The target is a MarR-type helix-turn-helix protein: MVCFGVYSASHAFTQAYRRVLAPWKLTYPQYLVIVALGEQEPRSVKELGEELFLDSGTLSPLIRRLEARGVVSRSRSPHDERVVEVALTDDGRALRSELSVVGAEIARCTGLTEEKARMLLDVVHDLNRVMRTTDEAIAS

The starting binder is an antibody Fv: VH: EVQLQQSGAELVKPGASVKLSCTASGFIVANYIIHWVKQRPEQGLEWIGRIYLSKGLLRYDPKFQGKATITADTSSNSAYLQVSSLTSEDTAVYYCAREDKKTEAMAYWGQGTSVTVSS VL: DIQMTQTTSSLSASLGDRVTISCRASQDVEKYLNWYQQKPDGTVKLLIYYASNLNSGVPSRFSGSGSGTDYSLTISNLEQEDVATYFCQQDLLGKSTFGGGTKLEIK

Structure prediction before any mutation:
């Protein structure tokens, strides 16, 4: 069953990331926020939520904790003062640099070849795009 | 049995460098996080940094960046701390410590190496 | 940088007493807070990890508590072998900071 396969794989990835991230006391969602900001900063909370498929109820407490840890900073957007933007601090950028080893560790734990990982990502990305769009249409 | 055996006391001159060793028994040094900790006479513990050789992780406290160099070597099953450009502020006992995977804390400590910097 | 403060640098107590040692972090360390005992001969032992978990082989008269920025180590029924200096340590984000230590003596 495809649905159970995706569900069980998600759990397995979460467990793998827990073990790999233990030296930094980071959760998987915290790691994802740091990586996303390392790709492009600053970002609004909404932009992060859209990229990471996390609602604001989950994301706001997570960002607040990262700010308390000194990893990120929040400020108001110069273009719209109602928008809160998130950026890495200098310590956060140093942490992001350290975390560069995580990808290789996860690859080792999963045994996925580059080809199979790319194929899986393409399928999952398309699935997420379709399901998220359908969900938004229903909610409206 | 998990043990960390540190090298003997050092008496060194200002401006020199010293390299301290920490040899593991009962485990493979590369597979665990090894910390280095400094304690000046009658003072508290100061974290210098850590190494996790098999994972390629190396981290220093900013205070020791450029002052301390942490390495490890699988062939000797040892971790090393080099302290350069020695001054009187470097006179201290230096400990190595291994993390335990269950506690994720420094559960195993070496006996310490005394370094005295004198002119 | 997270600073760890043990405001009491030295403490005297009698055998059998209940002693509490405090540790304050400059920011929330999310219970990633450990306690260590350093005997007069320099020997260091882990007592408590993750704020309240007793390390294997540590007597049950030791306990830890706290959350956020405020943590404490309690020794119930103080014994002569408990003469030592006690350090708290945070290890959030893989970067450690020790408190200044609290030296415990028997009067």
């Amino acid at each position: 069953m495809v649905c159970f396969g995706v569900y069980s794989a998600s759990h397995a990835f979460t467990q793998a990331y827990r073990r790999v991230l233990a030296p930094w006391k980071l959760t998987y969602p915290q790691y994802l926020v740091i990586v996303a900001l390392g790709e492009q900063e600053p970002r609004s909370v909404k932009e992060l939520g859209e990229e990471l498929f996390l609602d604001s109820g989950t994301l706001s407490p997570l960002i607040r904790r990262l700010e308390a840890r000194g990893v990120v900073s929040r400020s108001r957007s110069p273009h719209d003062e109602r928008v809160v933007e998130v950026a890495l601090t200098d310590d956060g950028r140093a942490l992001r640099s350290e975390l560069s080893v995580v990808g290789a560790e996860i690859a080792r734990c999963t045994g996925l070849t580059e080809e199979k990982a790319r194929m899986l990502l393409d399928v999952v990305h398309d699935l997420n795009r379709v399901m998220r769009t359908t969900d938004e249409a229903i909610a409206s | 049995e998990v043990q960390l055996q540190q090298s003997g006391a050092e008496l060194v001159k200002p401006g020199a460098s010293v390299k301290l060793s920490c040899t593991a028994s009962g485990f493979i040094v590369a597979n665990y996080i090894i910390h280095w900790v400094k304690q000046r006479p009658e003072q508290g513990l100061e974290w210098i940094g850590r190494i996790y050789l098999s994972k390629g992780l190396l981290r220093y406290d900013p205070k020791f960046q450029g002052k301390a160099t942490i390495t490890a070597d699988t062939s000797s099953n040892s971790a090393y701390l080099q302290v350069s450009s020695l001054t009187s502020e470097d006179t201290a006992v230096y400990y190595c410590a291994r993390e335990d995977k269950k506690t994720e804390a420094m559960a195993y400590w070496g006996q310490g190496t005394s370094v005295t910097v004198s002119s | 940088d997270i600073q760890m403060t043990q405001t009491t640098s030295s403490l005297s107590a009698s055998l059998g007493d209940r002693v509490t040692i405090s540790c304050r972090a400059s920011q929330d360390v999310e219970k990633y807070l450990n306690w260590y005992q350093q005997k007069p001969d320099g020997t260091v032992k882990l007592l408590i990890y993750y704020a309240s978990n007793l390390n294997s082989g540590v007597p049950s008269r030791f306990s830890g508590s706290g959350s956020g920025t405020d943590y404490s180590l309690t020794i119930s029924n103080l014994e002569q072998e408990d003469v030592a200096t006690y350090f708290c340590q945070q290890d959030l984000l893989g970067k450690s900071t020790f408190g200044g230590g609290t030296k415990l003596e028997i009067k």

The site spans helical stretches of the target around P23, W24, R69, E98 and E105, along with loop residues K25, L26 and V71. Binder residues are tagged HC (heavy chain) or LC (light chain), and untagged residues are the target's. Numbering is sequential along each chain. The structures and binding effects below are plausible, but all are computed and none is measured. Each step mutates the working design, the best one so far.

## Step 1: HC V29I

HC V29, in CDR-H1, has no steady contact with the target. If the binder carries HC V29I, is it predicted to bind more strongly?

No, predicted binding stays about the same. Isoleucine makes no steady contact either, so its extra carbon probably has nothing to offer the interface.

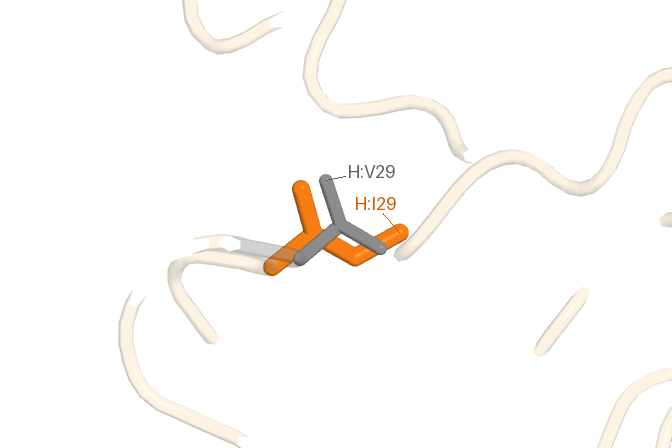
HC V29I has no target residue close enough to draw; close-ups show old side chains in gray, new ones in orange and target residues in blue. Throughout, dashed lines are the polar contacts of just the one model drawn; the text goes by what most predictions agree on, which may be fewer bonds.

## Step 2: LC L93S

LC L93, in CDR-L3, rests against L26, R69 and V71, and its backbone hydrogen-bonds to that of W24. Is LC L93S a predicted improvement over the working design?

No, it is a step backward, and the modelled pose becomes uncertain. Serine is probably too small and polar to cover this largely nonpolar patch.

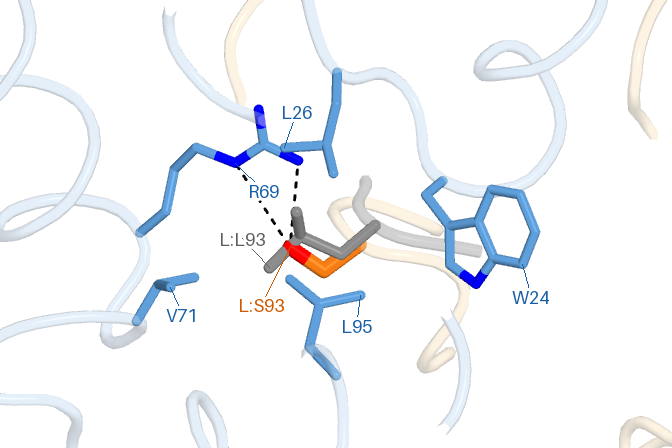
LC L93S with W24, L26, R69, V71 and L95.

## Step 3: HC R50T, HC L57W, LC G94T

In CDR-H2, HC R50 hydrogen-bonds to the P23 backbone, and HC L57 lies against P23, W24 and V101. LC G94, in CDR-L3, grazes P23 and W24. What is the predicted effect of HC R50T, HC L57W and LC G94T together?

Strongly negative, with no reliable pose. Threonine may lack arginine's reach, or the enlarged side chains may crowd W24, but no single mutation can be blamed.

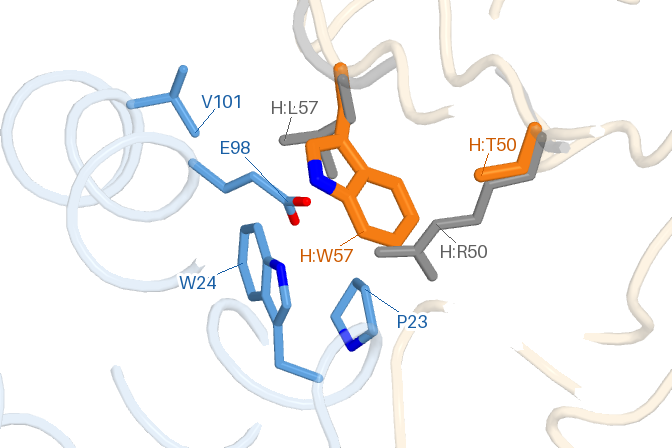
HC L57W and HC R50T, overlaid on the working design's pose, with P23, W24, E98 and V101.

## Step 4: LC L93Y

LC L93 covers L26, R69 and V71. Would LC L93Y strengthen predicted binding?

No, it stays about the same. Tyrosine keeps leucine's contacts, reaches L66 and L95, and hydrogen-bonds to Q30. Elsewhere, a salt bridge forms between HC R50 and E98 while the one between HC E104 and K25 breaks. The patch seems to accept a ring without rewarding it.

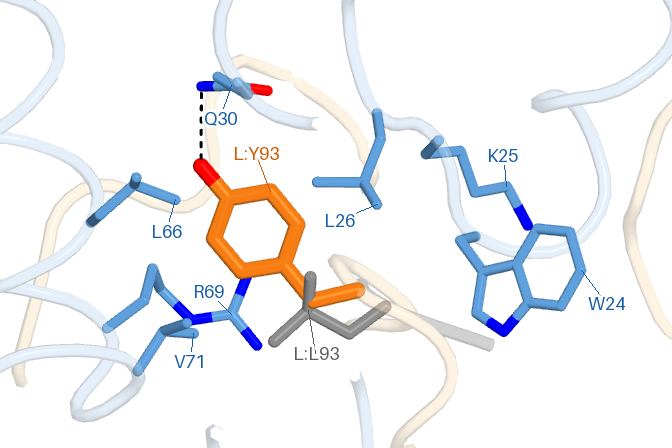
LC L93Y with W24, K25, L26, Q30, L66, R69 and V71.

## Step 5: LC L93F

LC L93F puts a ring with no hydroxyl in place of the same leucine. Is it expected to improve on the working design?

No, it is on par. Phenylalanine touches the same residues as tyrosine, apart from Q30. Leucine apparently supplies enough nonpolar bulk already, so it stays.

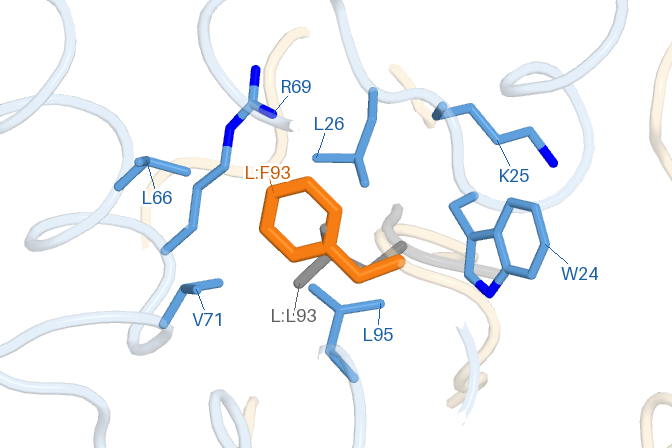
LC L93F with W24, K25, L26, L66, R69, V71 and L95.

## Step 6: LC G94L

LC G94 only brushes P23 and W24. How does LC G94L affect predicted binding?

The effect is neutral. Leucine settles against W24 and L95, but HC I33 loses P23, and salt bridges shift around the interface. Gains and losses may cancel.

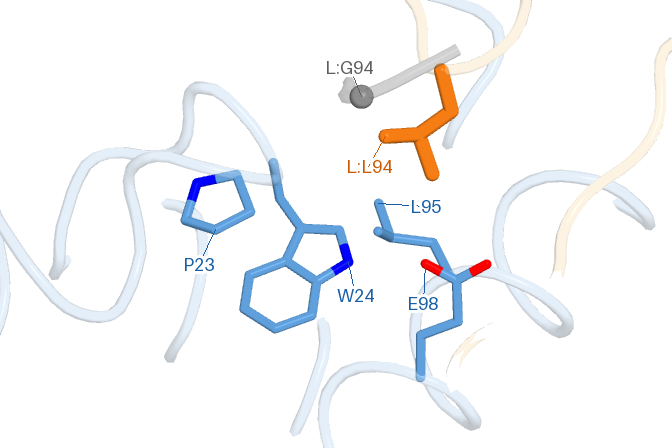
LC G94L with P23, W24, L95 and E98.

## Step 7: HC K55Y, LC E30D, LC N55H

HC K55, in CDR-H2, forms a salt bridge with E105. LC E30, in CDR-L1, pairs with R65 and R69, while LC N55, in CDR-L2, has no lasting contact. Would HC K55Y, LC E30D and LC N55H together strengthen predicted binding?

No, it weakens instead, and the pose is uncertain. Losing the charge opposite E105 could contribute, but this step cannot separate the mutations.

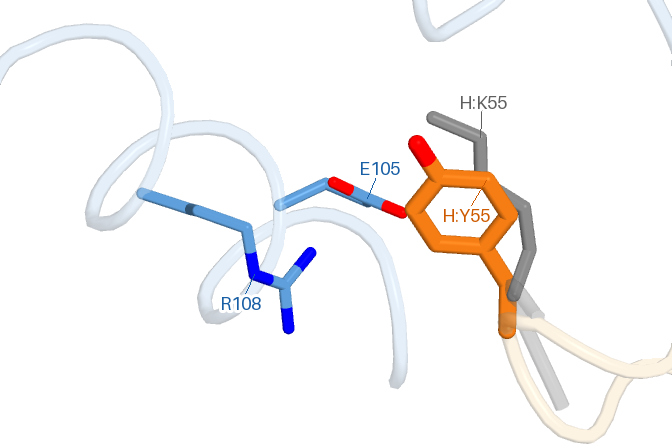
HC K55Y, overlaid on the working design's pose, with E105 and R108.

## Step 8: LC Y32F, LC L92Y, LC G94P

LC Y32, in CDR-L1, leans on K25, LC L92, in CDR-L3, leans on R69, and LC G94 skims P23 and W24. Is the variant with LC Y32F, LC L92Y and LC G94P a predicted improvement?

No, it is a large step backward, without a dependable pose. Proline may distort CDR-L3, though the lost hydroxyl or the added ring could also matter.

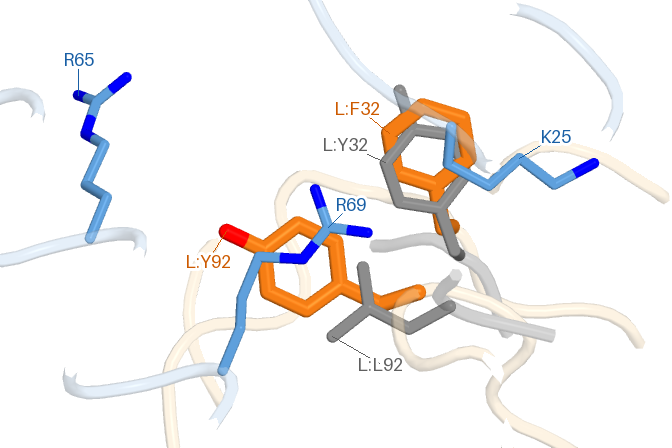
LC L92Y and LC Y32F with K25, R65 and R69.

## Step 9: LC E30D

LC E30 lies against R65 and forms salt bridges with it and R69. What does LC E30D alone do to predicted binding?

The effect is positive, and this becomes the working design. Aspartate keeps R69 and lets go of R65. HC L57 gains contact with E98, and HC E104 trades its K25 salt bridge for a backbone hydrogen bond. The shorter acid may let the binder seat better. The loss in step 7 therefore probably comes from the other mutations or the combination.

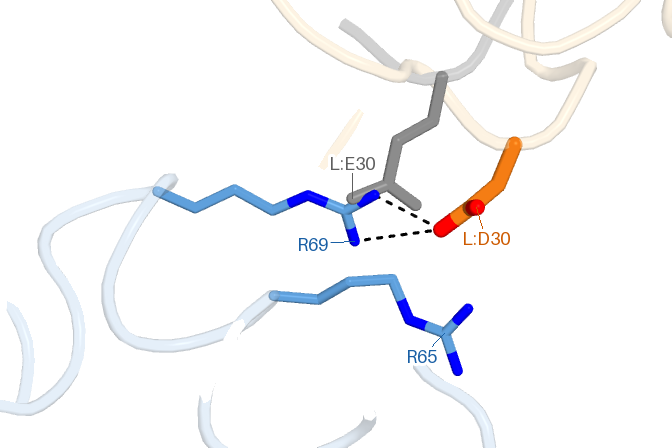
LC E30D with R65 and R69.

## Step 10: LC D30P

LC D30 now pairs with R69. If the binder carries LC D30P, is it expected to bind more strongly?

No, predicted binding weakens sharply, and no clear pose emerges. Proline removes the negative charge and constrains the loop's backbone, and either could be costly.

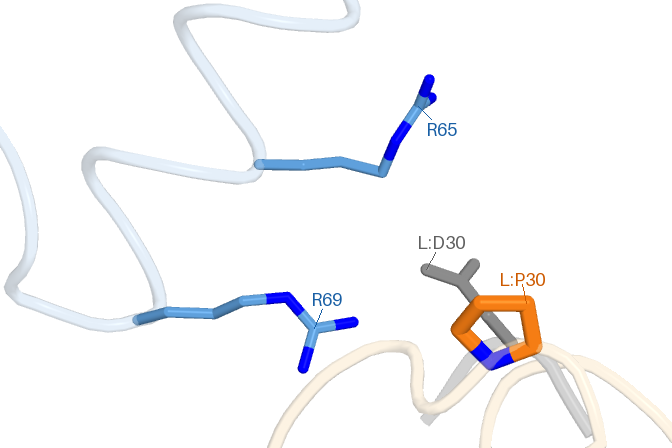
LC D30P with R65 and R69.

## Step 11: HC E99T, LC Y32N, LC G94N

HC E99, in CDR-H3, has no steady contact, LC Y32 rests on K25, and LC G94 lightly meets P23 and W24. Do HC E99T, LC Y32N and LC G94N make a predicted improvement?

No, they are a major setback, leaving the pose unresolved. Asparagine may cover K25 poorly or sit badly beside W24, but the cause is not isolated.

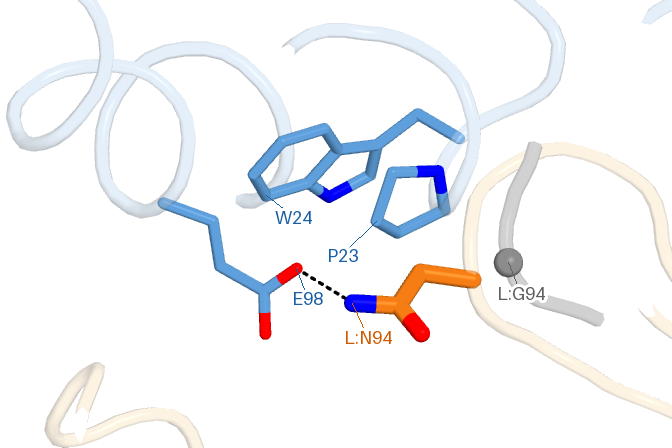
LC G94N with P23, W24 and E98.

## Step 12: HC I33V, HC L58N, LC D91E

HC I33, in CDR-H1, touches P23, and HC L58, in CDR-H2, grazes E98. LC D91, in CDR-L3, forms a salt bridge with K25. What is the predicted effect of HC I33V, HC L58N and LC D91E?

Strongly negative, with no trustworthy pose. Even conservative swaps may upset the spacing around P23 and K25, although each mutation's share is unknown.

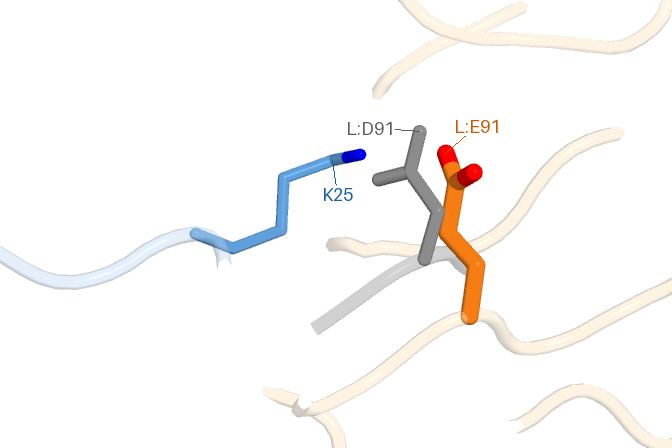
LC D91E with K25.

## Step 13: HC N31S

HC N31, in CDR-H1, makes no lasting contact with the target. Would HC N31S strengthen predicted binding?

No, it stays about the same. Serine does not engage the target either, which probably explains why the swap matters so little.

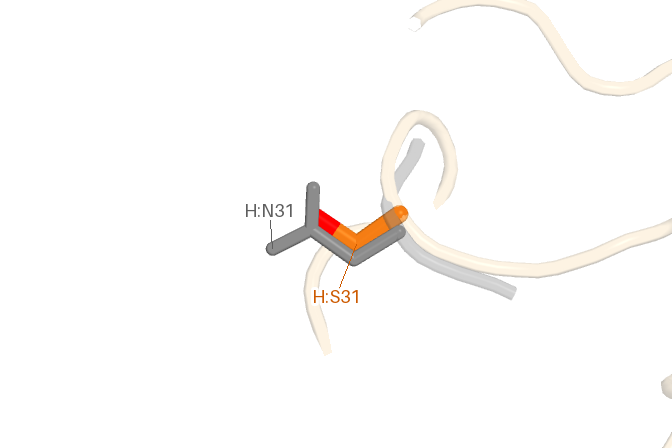
HC N31S, with no target residue near enough to draw.

## Step 14: HC E104L

In the working design, HC E104 of CDR-H3 pairs with R18, touches A22 and has a backbone hydrogen bond with K25. Is HC E104L a predicted improvement?

No, it is a step backward. Leucine lies against A22 and K25, and LC D91 gains a backbone hydrogen bond with K25, but the R18 salt bridge is gone. An acid seems better suited to these basic surroundings.

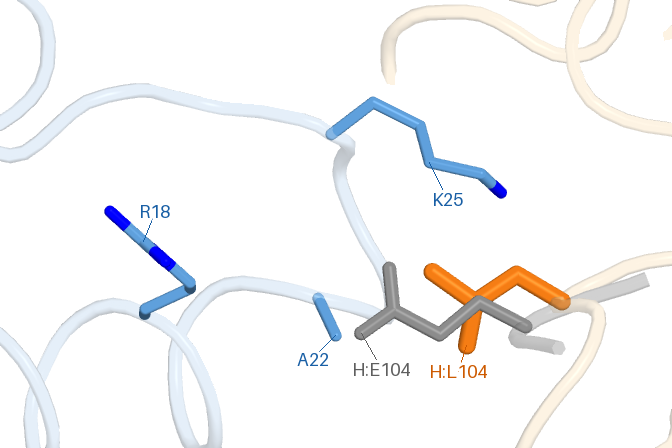
HC E104L with R18, A22 and K25.

## Step 15: LC Y32R

LC Y32 lies alongside K25. What is the effect of LC Y32R on predicted binding?

Neutral. Arginine still touches K25, despite their like charges. K25 switches its salt bridge from LC D91 to HC E99, and backbone hydrogen bonds rearrange nearby. The neighboring acids may offset the repulsion.

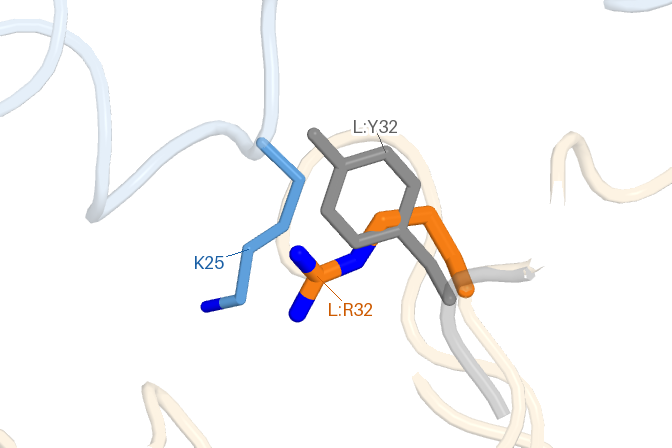
LC Y32R with K25.

## Step 16: HC I28T, HC V29I, HC K55W

HC I28 and HC V29, in CDR-H1, have no steady contacts. HC K55 pairs with E105 but sits near the like-charged R108. Would HC I28T, HC V29I and HC K55W together strengthen predicted binding?

Yes, it gets much stronger, and all three are carried forward. Tryptophan spreads over V20, P23, W24, V101 and E105, and hydrogen-bonds to E105. It plausibly covers nonpolar surface while removing the repulsion from R108. The other new residues stay clear of the target, and HC V29I alone is neutral in step 1. Tryptophan is thus the likeliest cause, though it is never tested alone.

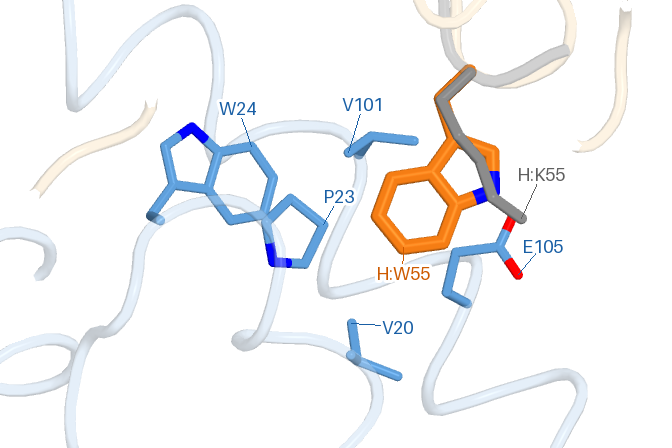
HC K55W with V20, P23, W24, V101 and E105.

## Step 17: LC D30N, LC L93E, LC G94A

LC D30 pairs with R69, LC L93 meets L26 and the W24 backbone, and LC G94 brushes P23 and W24. Is the variant with LC D30N, LC L93E and LC G94A a predicted improvement?

No, it falls far behind, and its pose is uncertain. It removes the acid facing R69 and puts a charge on a nonpolar patch. Both are plausible causes, but neither is isolated.

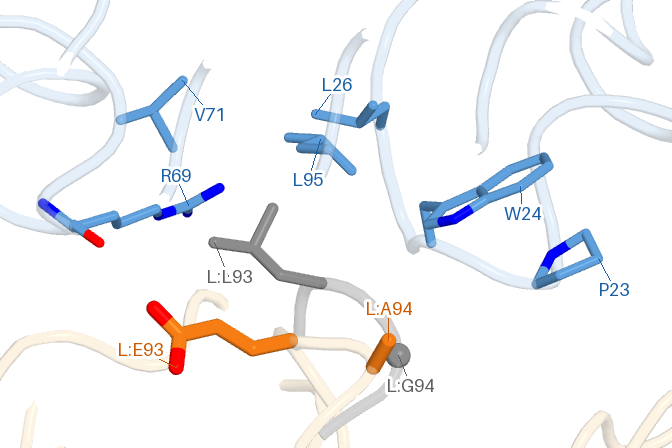
LC L93E and LC G94A, overlaid on the working design's pose, with P23, W24, L26, R69, V71 and L95.

## What the target wants

The best design carries LC E30D, HC I28T, HC V29I and HC K55W. It has a confidently modelled interface and is predicted to bind far better than the start.

Its sequence is: VH: EVQLQQSGAELVKPGASVKLSCTASGFTIANYIIHWVKQRPEQGLEWIGRIYLSWGLLRYDPKFQGKATITADTSSNSAYLQVSSLTSEDTAVYYCAREDKKTEAMAYWGQGTSVTVSS VL: DIQMTQTTSSLSASLGDRVTISCRASQDVDKYLNWYQQKPDGTVKLLIYYASNLNSGVPSRFSGSGSGTDYSLTISNLEQEDVATYFCQQDLLGKSTFGGGTKLEIK

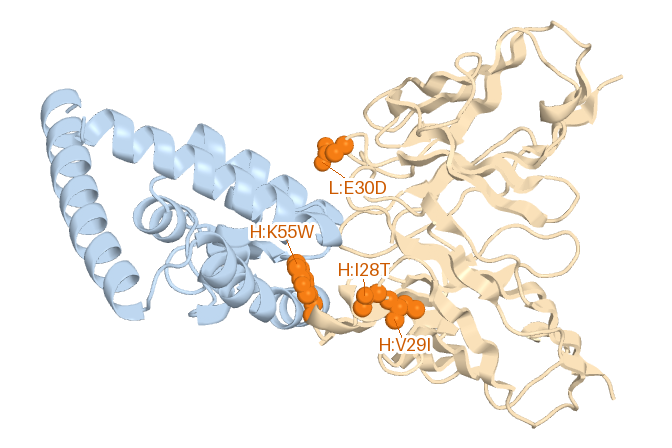
The whole final complex, with the target in pale blue, the binder in pale orange and side chains that differ from the start as orange spheres.

The predictions favor nonpolar cover around P23, W24 and L26. HC W55 appears to lead, with HC I33 and HC L57 alongside. LC position 93 needs a sizeable hydrophobic side chain, and leucine does about as well as an aromatic ring.

Around this patch, they favor complementary charges: LC D30 opposite R69, where aspartate beats glutamate, and HC E104 opposite R18. The model also pairs LC D91 with K25, and HC R50 and HC R59 with E98, though none of these is mutated alone.

The predictions argue against serine at LC 93, proline at LC 30 and leucine at HC 104. Changing several contacting residues at once fares poorly throughout, and extra contacts do not by themselves guarantee better predicted binding.